Scientist: What surface of the target does this antibody Fv cover?

Colleague: Several strands and adjoining loops of the Hypervirulence associated protein TUDOR domain-containing protein, where lysines lie among small and hydrophobic residues. Every structure and effect here is computed from a model of the interface, not measured.

Scientist: The target sequence is: MSQQSQPELQEGEKVAWKFGAGKAVGHVDHKLTEPTKVGSRTYKASEENPKYLVQSDKSGGKAAHNPDKLEKLED

The starting Fv is: VH: QVQLQESGPGLVKPSETLSLTCTVSGGSGNIVLYTWIRQPPGKGLEWIGYINPFGKTYYNPSLKSRVTISVDTSKSQFSLKLSSVTAADTAVYYCATQGGSDPTGYIKEHVWGHGTTVTVSS VL: DIQMTQSPSSVSASVGDRVTITCRASQGIYWFLAWYQQKPGKAPKLLIYAADNLQSGVPSRFSGSGSGTDFTLTISSLQPEDFATYYCQQDFDTTDTFGQGTKVEIK

Backbone model:
């Protein structure tokens, strides 16, 4: 595992992310450390490769992302 | 693929309620926001508000007390109501939608309607 | 809410000129900035999303730059079809504020 650690995000932290031409601002719901179904997708999270469930503030949609895809925002 | 068309009365009397409908047709996308924007004659674009698929609404603070946006997915329509109108509400009204390939991603103002002119006059 | 200030309000330019339009946010909006082109009687057309990403089908003479509070739309060599009004829009918070617009006119 890389020593370039990805900062641990906390529940409720404000974050931004991009997907293709799309972008969103939202918050961290919780950390995923095991394979987890969200909607119709299964995210292959593990303790070694955790993901974070996030929720878009505008759309209300949820998805899981690797920590390196999430930008922590200041309030 | 997705196409939008505004409809509603082009003339509204002062103090009454402006009511518009946007009809969504064509291929379905993952529409995540249903938006209204307006443009008074000779002026810039003003965001009015939007509604998400869960029914949550967000409105321009300057209009918030007078605006209601709703969606009827069974009719593929969403609507704008603006109460207590004055001549200042005369504008071209646009509907717009945003969609993406997954529920948390979207392309800003992906599709725009053609616009409909609403005049507020006695 | 977040205020967006565009400048200049109008530009008088000739075909072939480099045109630069700026947009300033009243607070940091990271990269949550779009640019639109609007011609008379038409709906706005998206040019640039996420500050510097060119929308599909938009000519490469258009480019966006900036982050935080200060953003720029550049037209590297103005063409006859580029005479229009340009708007920035932020979508960082739950409000979608537009700038006032910049009209690009033929000199």

Colleague: Numbering is sequential along each chain. Binder residues carry VH or VL, and the rest are the target's. Each mutant is made from the incumbent, the best design so far.

Scientist: Does VH Y58K with VL W31D leave binding unchanged?

Colleague: No, predicted binding goes down. In the incumbent, VH Y58 hydrogen-bonds to the D57 backbone, and VL W31 lies against A16, K18 and E71. An aspartate might lose that packing and repel E71, but the mutant has no reliable modelled position to check.

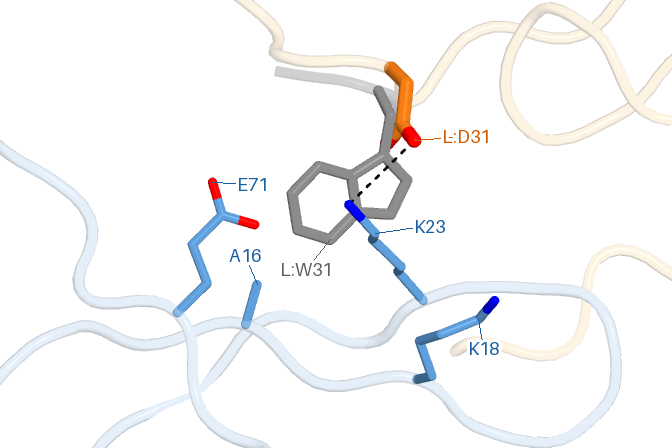
VL W31D near A16, K18, K23 and E71, with the old side chain gray, the new one orange and target residues blue. Throughout, dashed lines are the polar contacts of just the one model drawn; the discussion ignores those that don't recur across predictions.

Scientist: Is VL Y49R with VL D91S harmful or helpful to the complex?

Colleague: Harmful, by prediction. Framework residue VL Y49 rests on A21, while VL D91 in CDR-L3 forms a salt bridge with K23. Removing an acid and adding a base plausibly suits this lysine-bearing surface poorly, though the mutant's placement is uncertain.

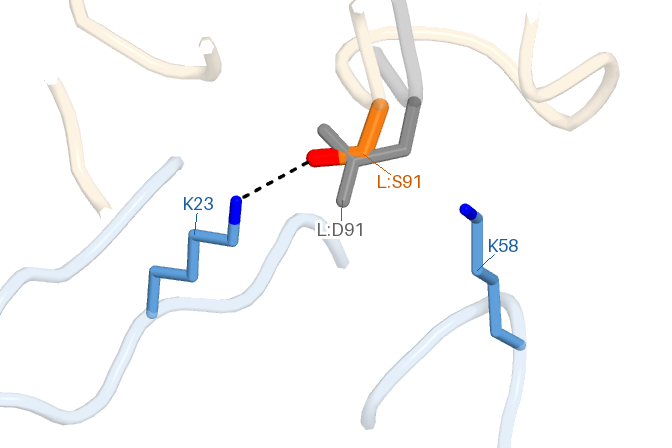
VL D91S beside K23 and K58.

Scientist: I'm tempted to drop the mutant with VH Y50D, VL F92W and VL T94L. Would I miss a better binder?

Colleague: No, drop it; predicted binding declines. VH Y50 leans on K58, VL T94 grazes it, and VL F92 covers V25 and L73. No dependable complex emerges for the mutant, so contacts cannot identify the culprit.

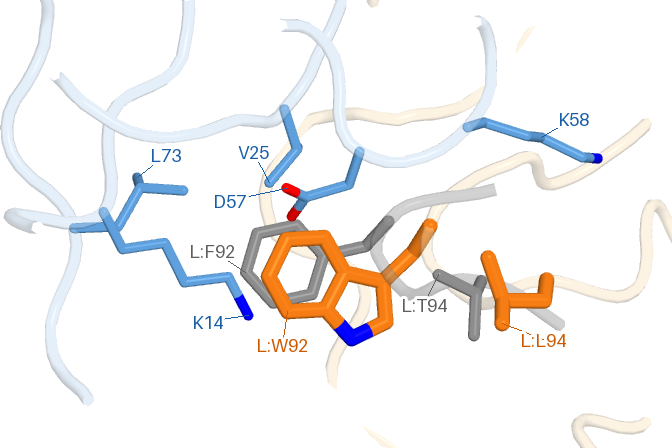
VL F92W and VL T94L with K14, V25, D57, K58 and L73.

Scientist: How does VH G105A with VH E109I look?

Colleague: Promising: modelled binding improves, making this the incumbent. Both sit in CDR-H3. The glycine has no stable contact, whereas the alanine fits against G22 and K23, and VH Y106 gains a hydrogen bond to K58. The added methyl may fill a gap and steady the loop. VH position 109 makes no lasting contact either way, but could contribute indirectly.

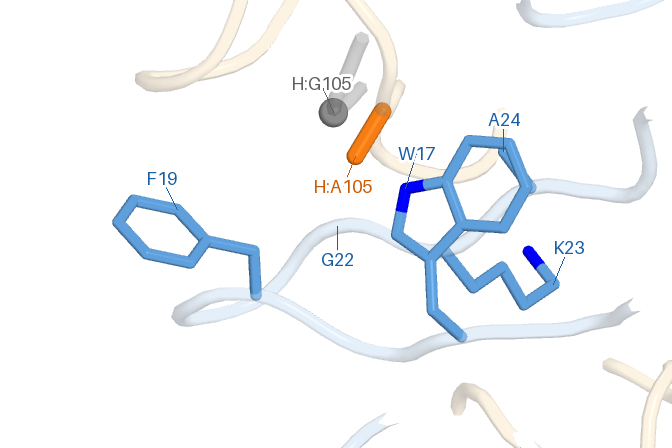
VH G105A among W17, F19, G22, K23 and A24.

Scientist: What is the expected outcome of VH I107R with VL F92Y?

Colleague: Probably diminished binding. The arginine keeps the isoleucine's contact with A21 and adds G22. The tyrosine retains V25 and hydrogen-bonds to K14, but leaves L73, and VH Y106 loses its bond to K58. The gains apparently fail to cover the losses.

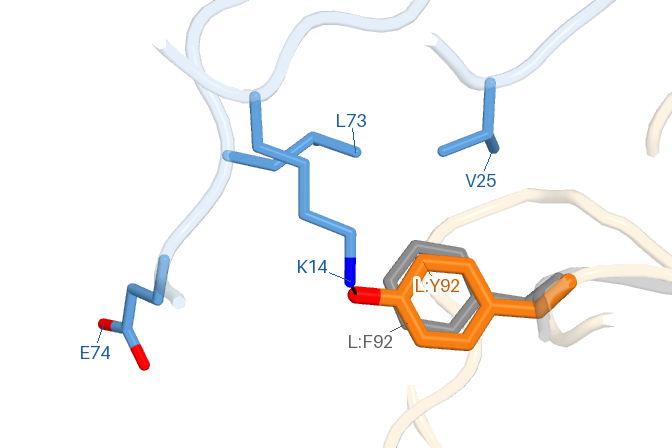
VL F92Y near K14, V25, L73 and E74.

Scientist: Does VH V32T with VH S101Y help or hurt?

Colleague: It hurts, in the prediction. Threonine meets S59 as valine does, and tyrosine presses on F19, which serine only brushes. However, VH T104 loses hydrogen bonds to W17 and S56, and VH A105 leaves G22, suggesting that the bulky ring displaces its CDR-H3 neighbours.

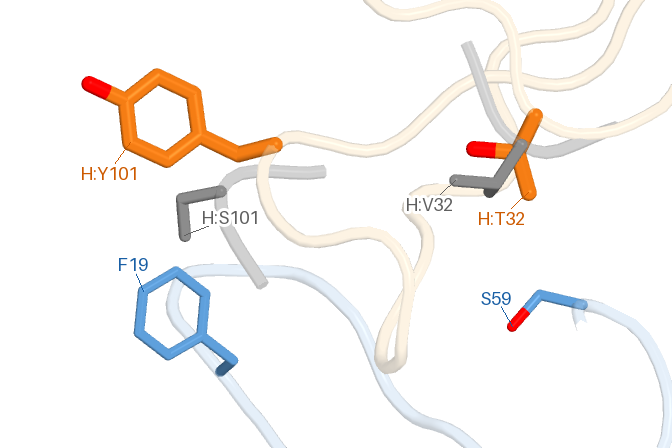
VH V32T and VH S101Y with F19 and S59.

Scientist: Does VH T104N with VL Y49Q leave binding unchanged?

Colleague: No, predicted binding goes up sharply, and this becomes the incumbent. VH T104 hydrogen-bonds to W17 and S56 and lies along G61 to A63. The asparagine bonds to W17 and H65 through its backbone and reaches R41 with its side chain. The glutamine keeps the A21 contact and adds a hydrogen bond to K23. CDR-H3 resettles, with VH Y106 gaining packing against F19, G22 and K23 while some neighbours lose contacts. Amides suit such polar partners, but neither edit can take sole credit.

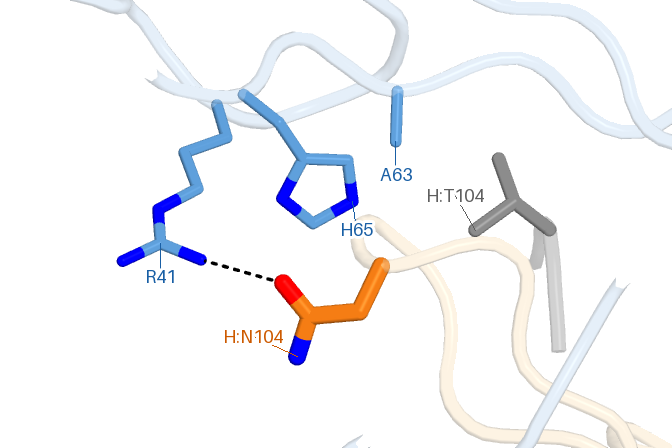
VH T104N near R41, A63 and H65, with the old binder laid onto the new pose.

Scientist: Is VH S101E with VH N104T harmful or helpful?

Colleague: Harmful, as modelled. The restored threonine only skims S59 and G61, without the asparagine's bonds to W17, R41 and H65. Neither residue at VH position 101 holds a contact, so the reversal is the likelier cause.

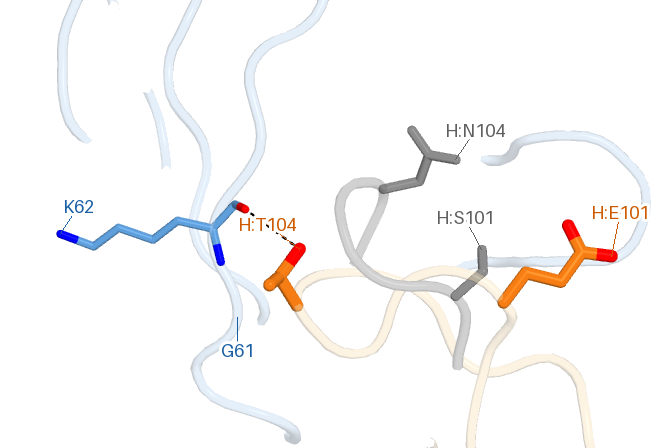
VH N104T and VH S101E with G61 and K62, the old binder overlaid on the new pose.

Scientist: Would dropping the mutant with VH P53R, VH N104T and VL F92Y mean missing a better binder?

Colleague: No, drop it; predicted binding declines steeply. The arginine loses proline's faint touch on S59, and threonine trades the asparagine's hydrogen bonds for packing along G61 to A63. The tyrosine bonds to K14 and this time keeps both V25 and L73, though VL Y30 leaves E71. Several costs may be accumulating.

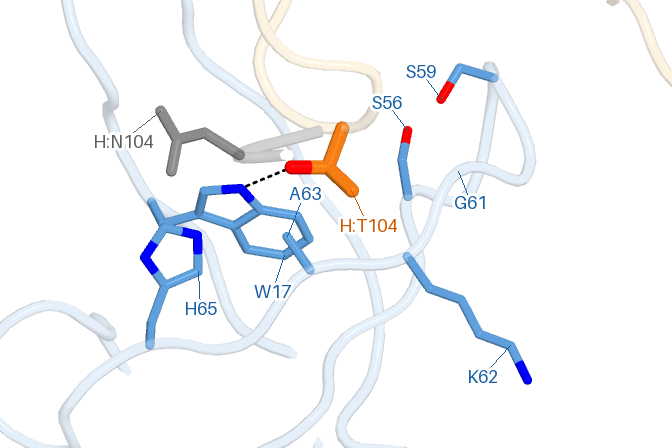
VH N104T near W17, G61, K62, A63 and H65, the old binder overlaid on the new pose.

Scientist: How do VH Y50F, VH P103V and VL F32R look together?

Colleague: Very poor; modelled binding deteriorates greatly. VH Y50 contacts K58, VH P103 engages R41 and Y43, and VL F32 covers A16 and K23 to V25. Arginine seems ill-suited to a largely nonpolar patch beside a lysine, but the mutant has no trustworthy structure to confirm that.

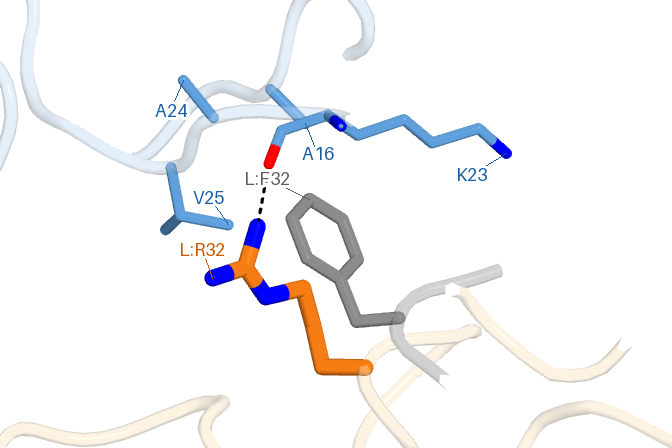
VL F32R with A16, K23, A24 and V25.

Scientist: What should I expect from VH Y58R, VH D102E and VH Y106R?

Colleague: Probably much diminished binding. VH Y106 spreads over W17, F19, G22 and K23, whereas arginine merely grazes F19, A21 and G22. VH R58 lacks the tyrosine's bond to D57, and neither acid at VH position 102 holds a contact. Losing the two tyrosines plausibly explains the drop.

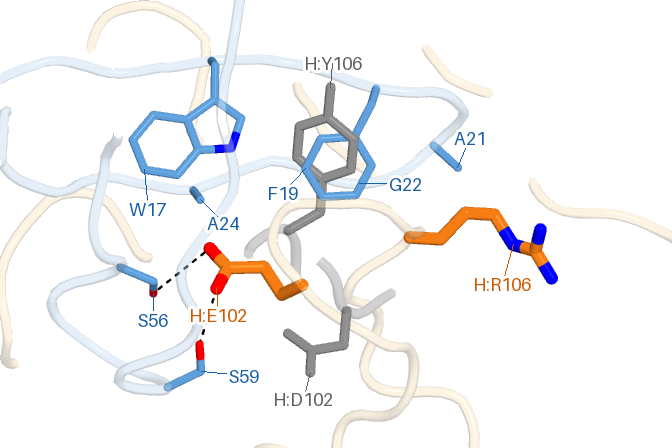
VH Y106R and VH D102E near W17, F19, A21 and G22, the old binder overlaid on the new pose.

Scientist: Do VH Y50H, VH D102N and VH Y106H help or hurt?

Colleague: They hurt predicted binding badly. VH H50 still meets K58, and VH position 102 stays unengaged. VH H106 keeps W17 and adds A24 but gives up F19, G22 and K23, while VH K108 leaves A21 and G22. A smaller, more polar ring may cover this patch inadequately.

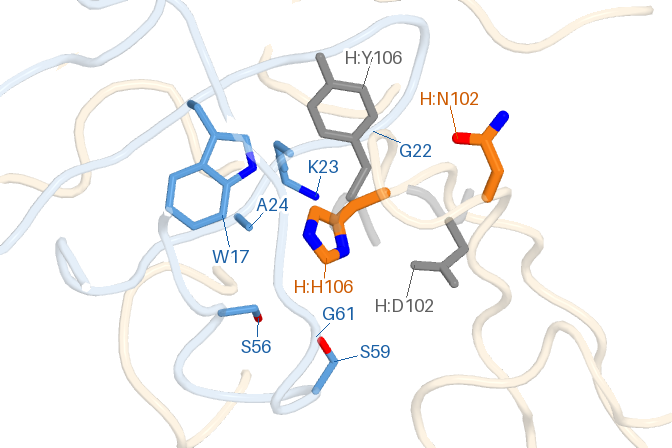
VH Y106H and VH D102N near W17, G22, K23 and A24.

Scientist: Does VH Y106V with VL Y30D leave binding unchanged?

Colleague: No, computed binding goes far down. Valine removes the broad CDR-H3 ring, and aspartate replaces a CDR-L1 ring lying against E71 and L73. Lost packing and repulsion from E71 are reasonable guesses, although the mutant cannot be placed with confidence.

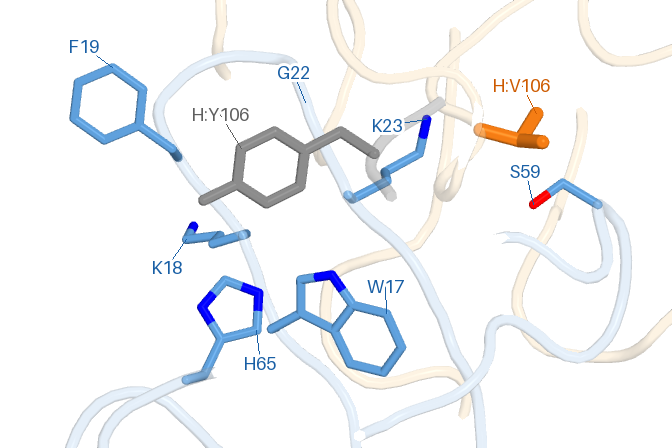
VH Y106V near W17, F19, G22 and K23, with the mutant laid onto the earlier design's pose.

Scientist: Is VH V32L with VH P53R harmful or helpful?

Colleague: Harmful, by prediction. Leucine sits against S59 as valine does, arginine brushes it as proline does, and VH F54 even gains contact there. The contacts don't explain this decline.

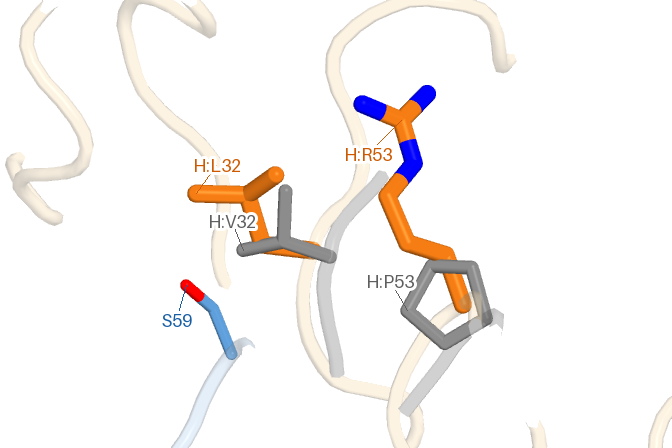
VH V32L and VH P53R beside S59.

Scientist: I'm tempted to drop the mutant with VH V32A, VH K108S and VL D93S. Would I miss a better binder?

Colleague: Yes, keep it; it is predicted to bind better and becomes the incumbent. VH S108 swaps lysine's packing against A21 and G22 for a hydrogen bond to K23, perhaps also easing charge repulsion. VL S93 bonds through its backbone to K58, which the aspartate hardly reaches, while alanine loosens the S59 contact. VH S101 gains bonds to the backbone of F19, A21 and G22, though VH Y106 leaves F19 and G22 and VH I107 loses a bond to K23. The edits' shares cannot be separated.

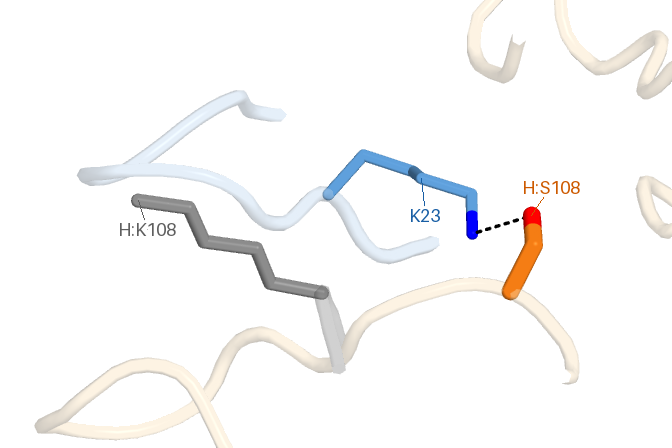
VH K108S beside K23, the old binder overlaid on the new pose.

Scientist: Which design is best overall?

Colleague: This incumbent, with a confidently modelled interface and far better predicted binding than the start. It carries G105A, E109I, T104N, V32A and K108S in VH, and Y49Q and D93S in VL.

Its sequence is: VH: QVQLQESGPGLVKPSETLSLTCTVSGGSGNIALYTWIRQPPGKGLEWIGYINPFGKTYYNPSLKSRVTISVDTSKSQFSLKLSSVTAADTAVYYCATQGGSDPNAYISIHVWGHGTTVTVSS VL: DIQMTQSPSSVSASVGDRVTITCRASQGIYWFLAWYQQKPGKAPKLLIQAADNLQSGVPSRFSGSGSGTDFTLTISSLQPEDFATYYCQQDFSTTDTFGQGTKVEIK

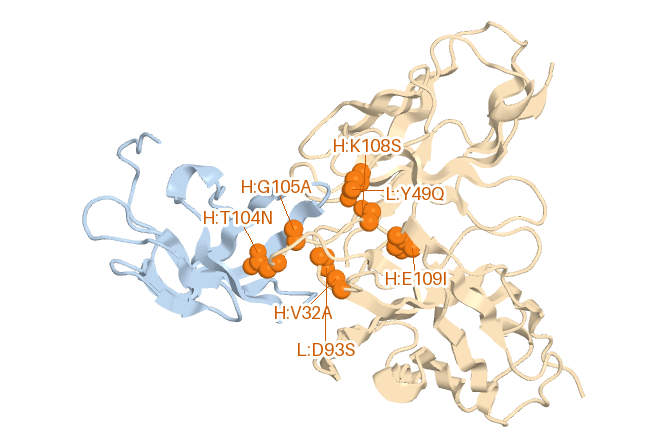
The final complex, with the target pale blue, the binder pale orange and side chains that differ from the start as orange spheres.

Scientist: So what does this target want from a binder?

Colleague: The predictions favor acidic or neutral polar partners for two lysines: VL D91, VL Q49 and VH S108 for K23, and VL D96 for K58, which VH L33 and VH Y50 also flank. They favor aromatic rings at VL positions 30, 31, 32 and 92, over the surface around K18, V25 and L73. In CDR-H3, they favor asparagine at VH 104 for bonding to W17 and H65, small residues at VH 101 and VH 105 near G22, and tyrosine at VH 106 alongside K23 and A24.

Because the edits come in groups, each preference is an inference. On that basis, avoid replacing interface aromatics with charged or smaller residues, enlarging VL F92, crowding CDR-H3, and adding arginine or lysine opposite this lysine-rich surface.